# Side-chain swaps in a minibinder against a Marinomonas LysR regulator

The target was a LysR family transcriptional regulator from Marinomonas.

Target sequence: MLNNQHLNTFNTLVECKSFTLAAKELNLTQPAVTQHIQKLERELERLLVVRQGKSIEMTPEGEQLYGYIQKVMKEYRLFRKSWDELPSNDGRVDAA

Starting minibinder: GKKETLRAVVDGIKVKVDIDMKKRRFDYVFSLDGVKKEFIEEIEEEDLDAERMHTVKVTNKNGKKLYVRTFASKKEVRMEIHQ

This is the structural model for those sequences.
Amino acid sequence: MLNNQHLNTFNTLVECKSFTLAAKELNLTQPAVTQHIQKLERELERLLVVRQGKSIEMTPEGEQLYGYIQKVMKEYRLFRKSWDELPSNDGRVDAA
Amino acid sequence: GKKETLRAVVDGIKVKVDIDMKKRRFDYVFSLDGVKKEFIEEIEEEDLDAERMHTVKVTNKNGKKLYVRTFASKKEVRMEIHQ
Repeated sequence: MLNNQHLNTFNTLVECKSFTLAAKELNLTQPAVTQHIQKLERELERLLVVRQGKSIEMTPEGEQLYGYIQKVMKEYRLFRKSWDELPSNDGRVDAA
Repeated sequence: GKKETLRAVVDGIKVKVDIDMKKRRFDYVFSLDGVKKEFIEEIEEEDLDAERMHTVKVTNKNGKKLYVRTFASKKEVRMEIHQ
């Protein structure tokens, strides 16, 4: 099962195009960012990123993962929106 | 500075990586059958002793490509090759 923290790290790395910038954005060390990417790649058995000149780019497999992440995030948002719009149940005990 | 060379042969393709480890930067040269790709990594002060991982797609003149991944620190270097 893919780790949500590692997926977030991959997403940030792709958007920043830099291990150093992603580390700063996430308040992680550069080795921690690297470790998260390696764990994803090990789980998926595919390389996800490559260095191209001074920046990081996705492999075709990385592009597929990025698309999957966006789809999952969209479905979760739709679920949460629908869930949060449920009618209130009068008489329910809620500690908050 | 420390200089290291990594070599492998994969499906008859000769892979060579030269890493020149300076105080605050690593200079990398990747080659497949002599076709080279280079870059320089500057190292932040807090990361001086950390292992770096980089993956480079290298293509020889015949259009054959490999993904060459290095793990490098001032203590050790190693390489993985992926297709």

All structures and effects on binding described here were computed, and none were measured.

## The later strands and loop position 47

Trial 1, M53V+H82E, ranked far worse than the starting design. The binder's M53, on strand 5, had rested against target T34 and Q38, and H82, on strand 7, against target L47. The variant had no reliable docked structure. Valine has less reach than methionine, and glutamate is a poor partner for leucine, so either swap could have been responsible.

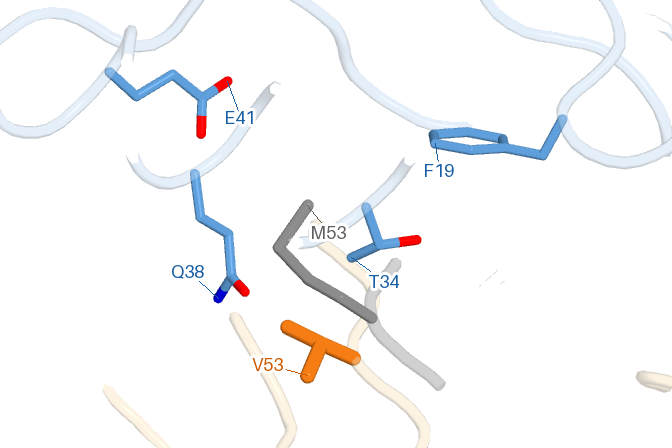
M53V near target F19, T34, Q38 and E41, with the old side chain gray, the new one orange and target residues blue. Only one of the repeated predictions is pictured each time, with dashes for its possible hydrogen bonds; the text follows the consensus of the predictions, so the two can differ.

Trial 2 tried D47Y and gave a poorer predicted binder. In a binder loop, D47 had only grazed target Q30 and P31, yet with tyrosine there the complex could not be modelled with confidence. The large ring may have crowded the site or disturbed the loop.

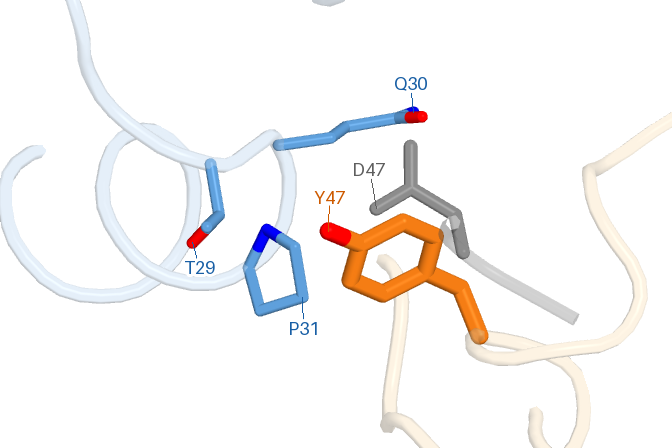
D47Y laid onto the earlier pose, beside target T29, Q30 and P31.

Y67N, in trial 3, was expected to be a much weaker binder. The tyrosine on strand 6 had lain against target L47 and V50, and no convincing binding mode survived the swap. Small, polar asparagine probably could not cover those hydrophobic side chains.

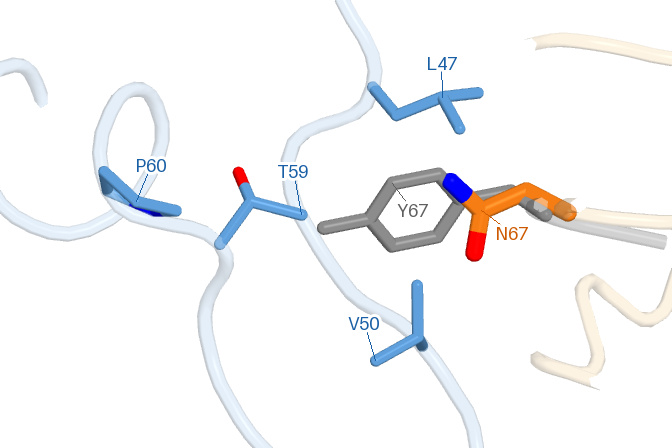
Y67N near target L47, V50, T59 and P60.

With D47N, trial 4 ranked better and became the incumbent. Aspartate had brushed target Q30 and P31, while asparagine brushed T20 and Q30. Such faint contacts explained little, though a neutral amide of the same size may have suited this uncharged patch better.

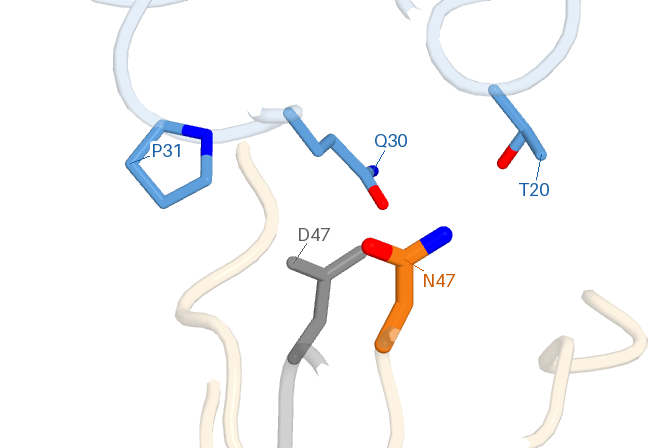
D47N beside target T20, Q30 and P31.

Trial 5, H82R, ranked worse than the incumbent. Arginine leaned on target L47 just as histidine had, so the contacts did not account for the drop. A compact ring may have fitted the leucine better than a flexible, charged chain.

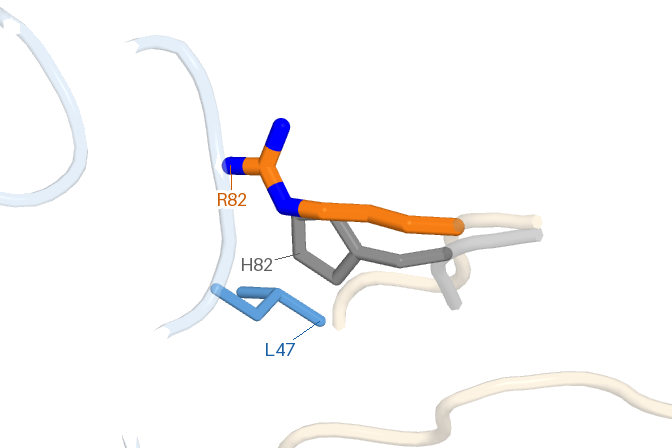
H82R next to target L47.

## The phenylalanines and their neighbours

F39K made trial 6 a far poorer predicted binder. The binder's F39, on strand 4, had sat against target R51, and the lysine variant had no dependable pose. An aromatic face can stack on arginine, whereas lysine would bring a repelling positive charge.

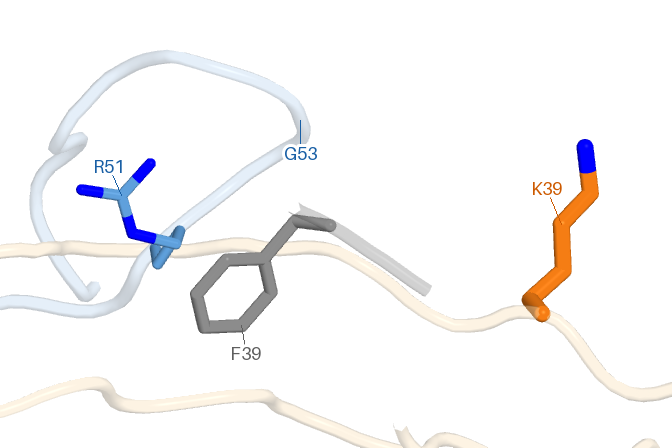
F39K laid onto the earlier pose, near target R51 and G53.

Trial 7 combined F39I+E44Y+E46R+A50L and ranked far worse. Besides the F39 contact with target R51, the incumbent had salt bridges from loop residues E44 and E46 to target K24, and its A50 touched target P31. The variant could not be placed reliably. Losing both acids and putting arginine near K24 looked unfavorable, but no single swap could be blamed.

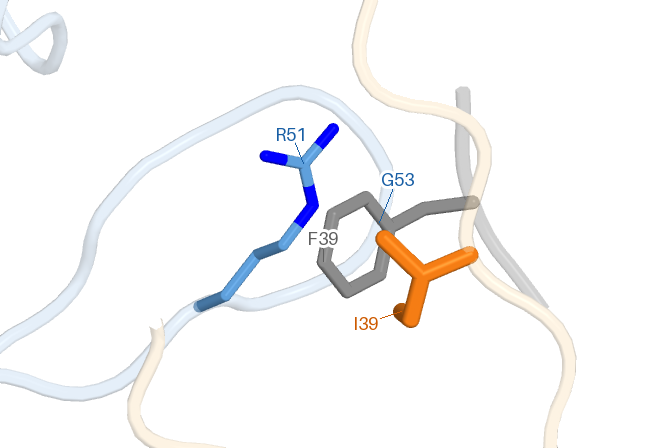
F39I near target R51 and G53.

In trial 8, F39W was expected to be a far weaker binder. Tryptophan kept an aromatic ring available for target R51, yet the docking became uncertain. Together with F39K, this suggested that the site depended on phenylalanine's size and shape as well as its chemistry.

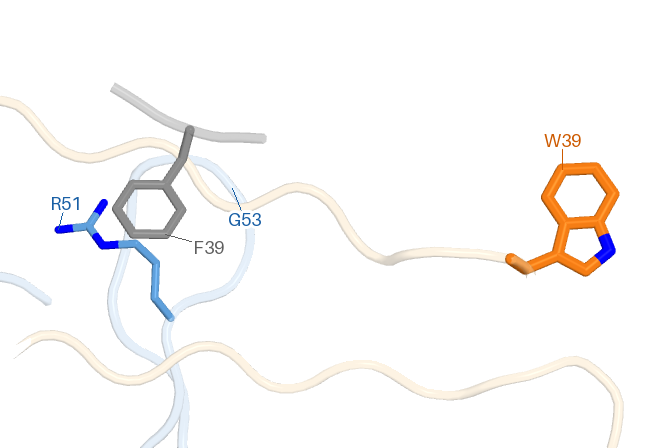
F39W laid onto the earlier pose, near target R51 and G53.

F71A, the swap in trial 9, ranked much worse. The binder's F71, on strand 6, had pressed against target Q38, and the alanine variant lacked a credible pose. Removing the ring probably took away interface surface, and perhaps support for the binder's own sheet.

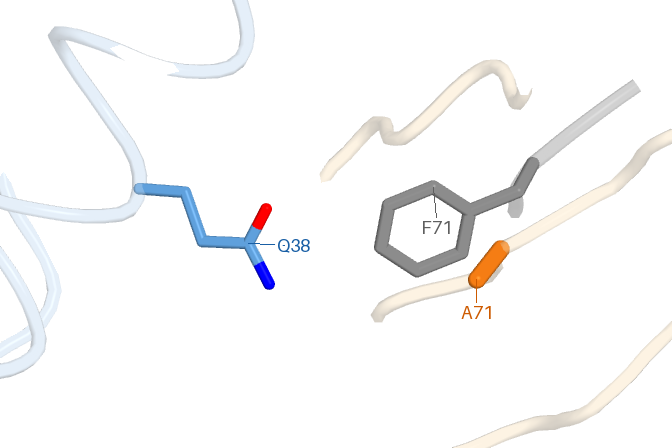
F71A beside target Q38.

Trial 10, A50K+R52E+T55M+R69H, produced a much poorer predicted binder. In the incumbent, A50 met target P31, R52 hydrogen-bonded to target Q30, and R69 formed a salt bridge with target E41. The binder's T55 lay against target V50 and paired backbone to backbone with target R51. With all of these positions changed, no trustworthy complex emerged and the causes could not be separated.

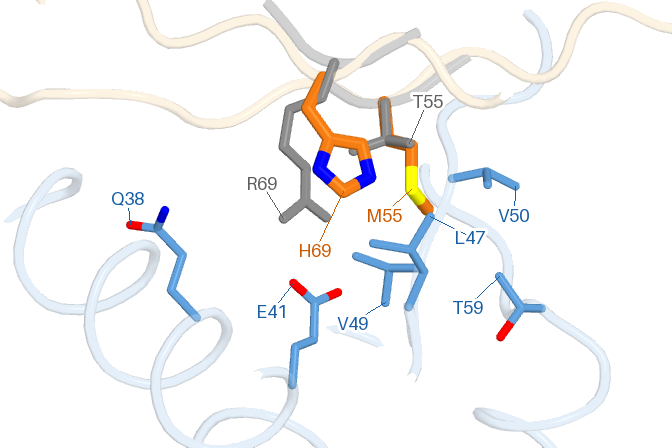
T55M and R69H laid onto the earlier pose, near target Q38, E41, L47, V49, V50 and T59.

N47Q+H54Q ranked far worse in trial 11, with no well-defined binding mode. The binder's N47 had only skimmed target T20 and Q30, while H54, on strand 5, had rested on target R51. The longer amide in the loop or the loss of the histidine ring might have been the cause.

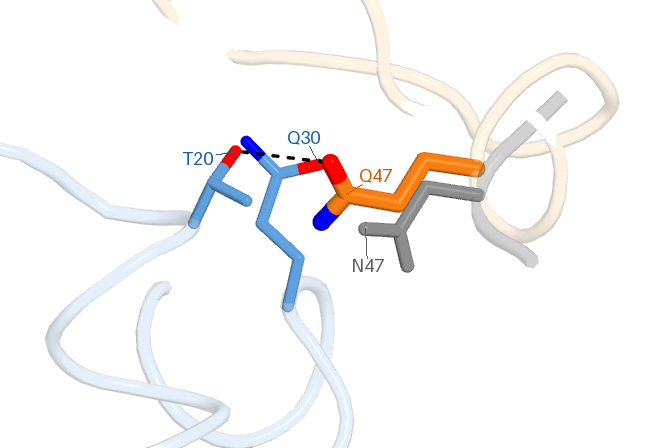
N47Q beside target T20 and Q30.

Trial 12 brought E46V+F71P, and the result was expected to be a much weaker binder. The swaps removed the acid that paired with target K24 and the ring that covered target Q38, leaving the pose unresolved. Proline also tends to disrupt strands. Given F71A, losing the ring may have been enough by itself.

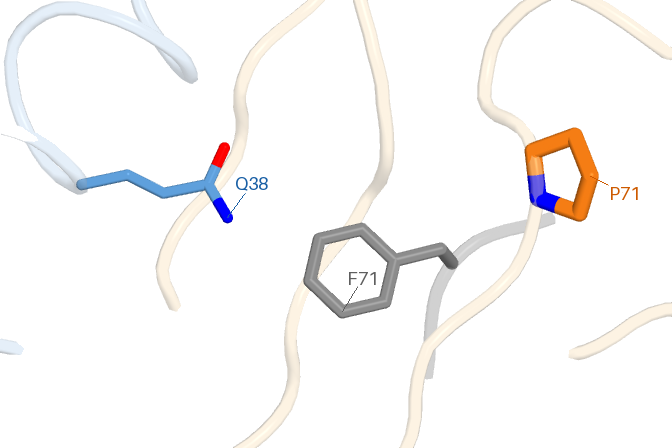
F71P laid onto the earlier pose, near target Q38.

## Contacts with target Q30, R51 and E41

Trial 13, R52Q+V58L, was a better predicted binder and took over as the incumbent. On strand 5, glutamine kept the hydrogen bond that arginine had made to target Q30, and neither valine nor leucine at 58 touched the target consistently. Elsewhere, the binder's N47 now packed against Q30 and hydrogen-bonded to it, while E44 gained contact with target T20. The shorter glutamine may have let the loop settle closer, although an indirect effect of V58L was also possible.

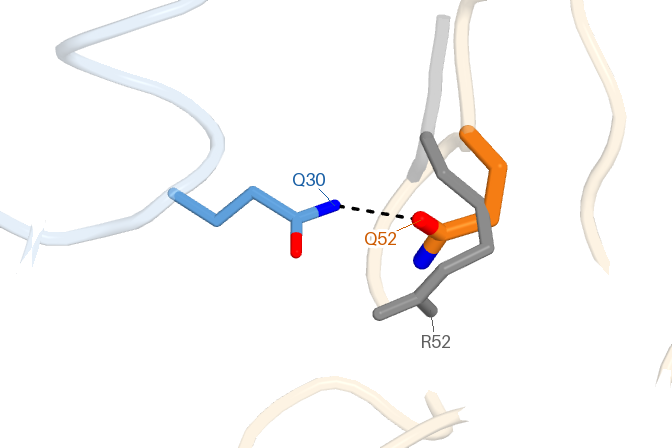
R52Q beside target Q30.

E41N+E44D+H54E+E76G ranked better in trial 14, and the whole set was carried forward. Where the binder's H54 had simply lain against target R51, E54 formed a salt bridge with it. D44 preserved both the contact with target T20 and the salt bridge to target K24. Binder position 41 still only grazed R51, and position 76 still had no lasting target contact. The new charge pair was a plausible source of the gain, despite a lost backbone hydrogen bond from binder I40 to R51, but E54 was never tested alone.

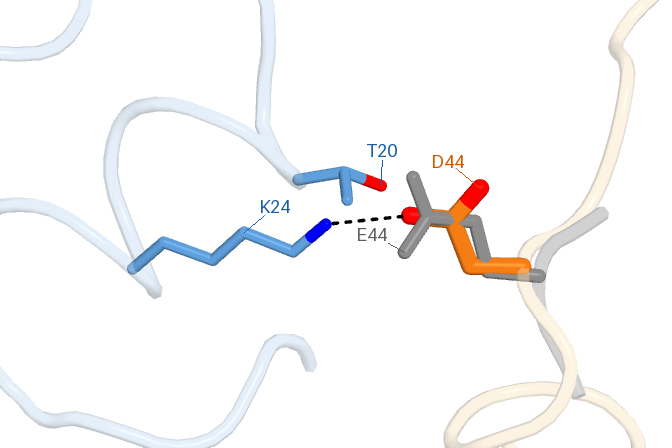
E44D near target T20 and K24.

Trial 15, A50V+E51L+M53Q+E54V, was a far poorer predicted binder, and it docked in a different pose. The binder's M53 had contacted target F19, T34 and Q38, whereas Q53 had no steady partner. E54 had paired with target R51, but V54 lay against target L47. Binder positions 50 and 51 left target P31 and Q30 and made only glancing contacts around R51. Losing both the methionine packing and the salt bridge may have released the original arrangement.

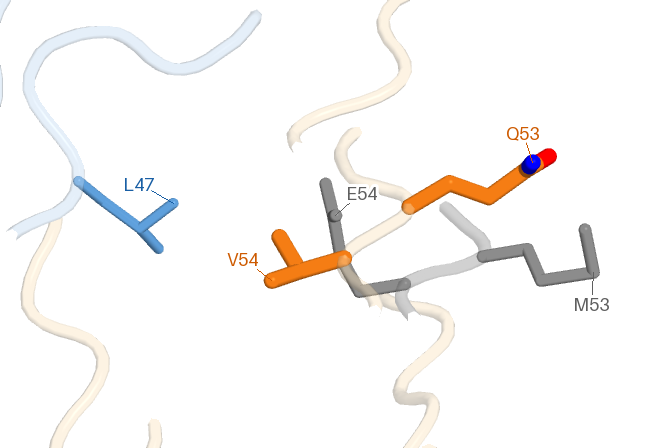
M53Q and E54V near target L47, with the old binder laid onto the new pose.

On its own in trial 16, R69H ranked far worse. The arginine on strand 6 had formed a salt bridge with target E41, and without it the binder found no convincing placement. Histidine is shorter and mostly uncharged at neutral pH, so it probably could not sustain that pairing.

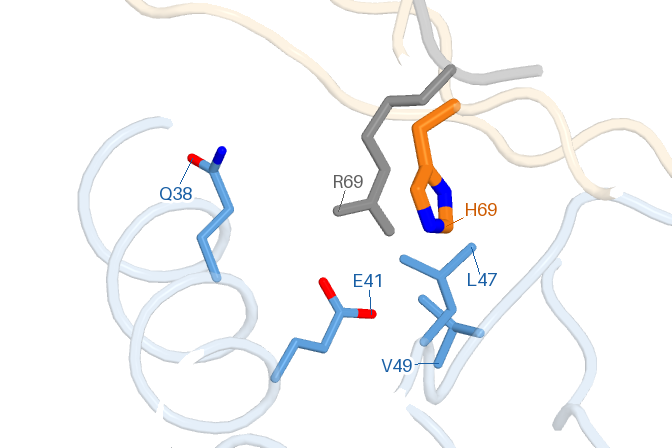
R69H laid onto the earlier pose, near target Q38, E41, L47 and V49.

Q52H, in trial 17, was expected to be a much weaker binder. Histidine retained the hydrogen bond to target Q30, and the binder's V56 gained contact with target R51, but D44 lost its contact with target T20. These small shifts did not explain so large a drop. The ring may have fitted less well than flexible glutamine or arginine.

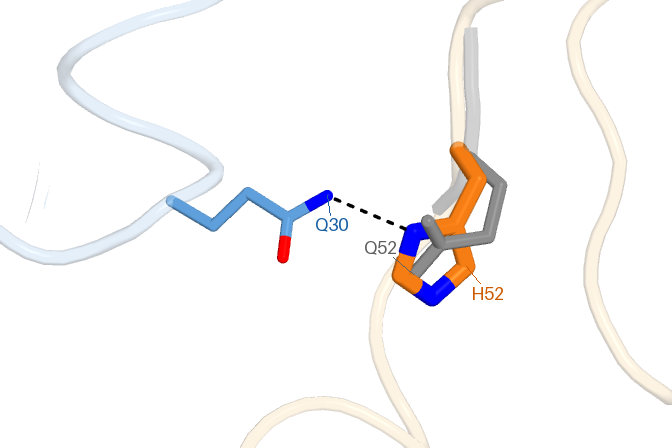
Q52H beside target Q30.

## The interface as a whole

The best design came from trial 14 and carried E41N+E44D+D47N+R52Q+H54E+V58L+E76G. It ranked far better than the start, and its interface was predicted with confidence.

Final sequence: GKKETLRAVVDGIKVKVDIDMKKRRFDYVFSLDGVKKEFINEIDEENLDAEQMETVKLTNKNGKKLYVRTFASKKGVRMEIHQ

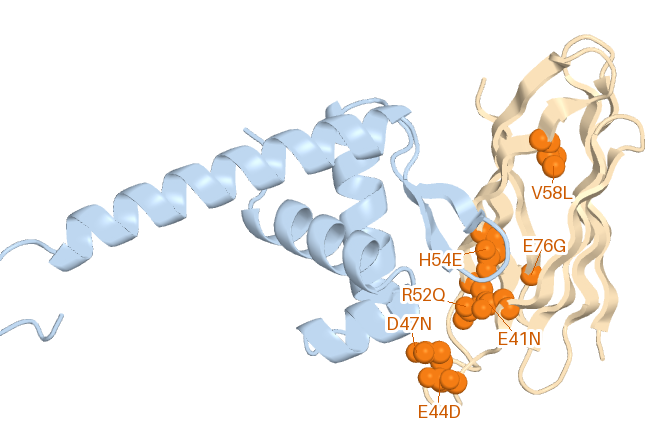
The final complex, with the target pale blue, the binder pale orange and side chains that differ from the start as orange spheres.

The predictions favored aromatic rings at binder F39, Y67 and F71, facing target R51, the L47/V50 patch and Q38, respectively. They also favored arginine at 69 opposite target E41, and histidine over arginine at 82 against target L47.

Near target Q30, the preferred side chains were neutral amides, asparagine at binder position 47 and glutamine at 52. The best design also set acids at 44 and 54 against target K24 and R51, and kept A50 on target P31, M53 on target F19, T34 and Q38, and T55 paired with the target's strand. Those last five positions and Q52 were supported less directly, since the swaps that introduced or tested them mostly came in groups.

The changes to avoid, according to the predictions, were lysine or tryptophan at binder position 39, stripping the ring from 67 or 71, tyrosine at 47, and histidine at 52 or 69.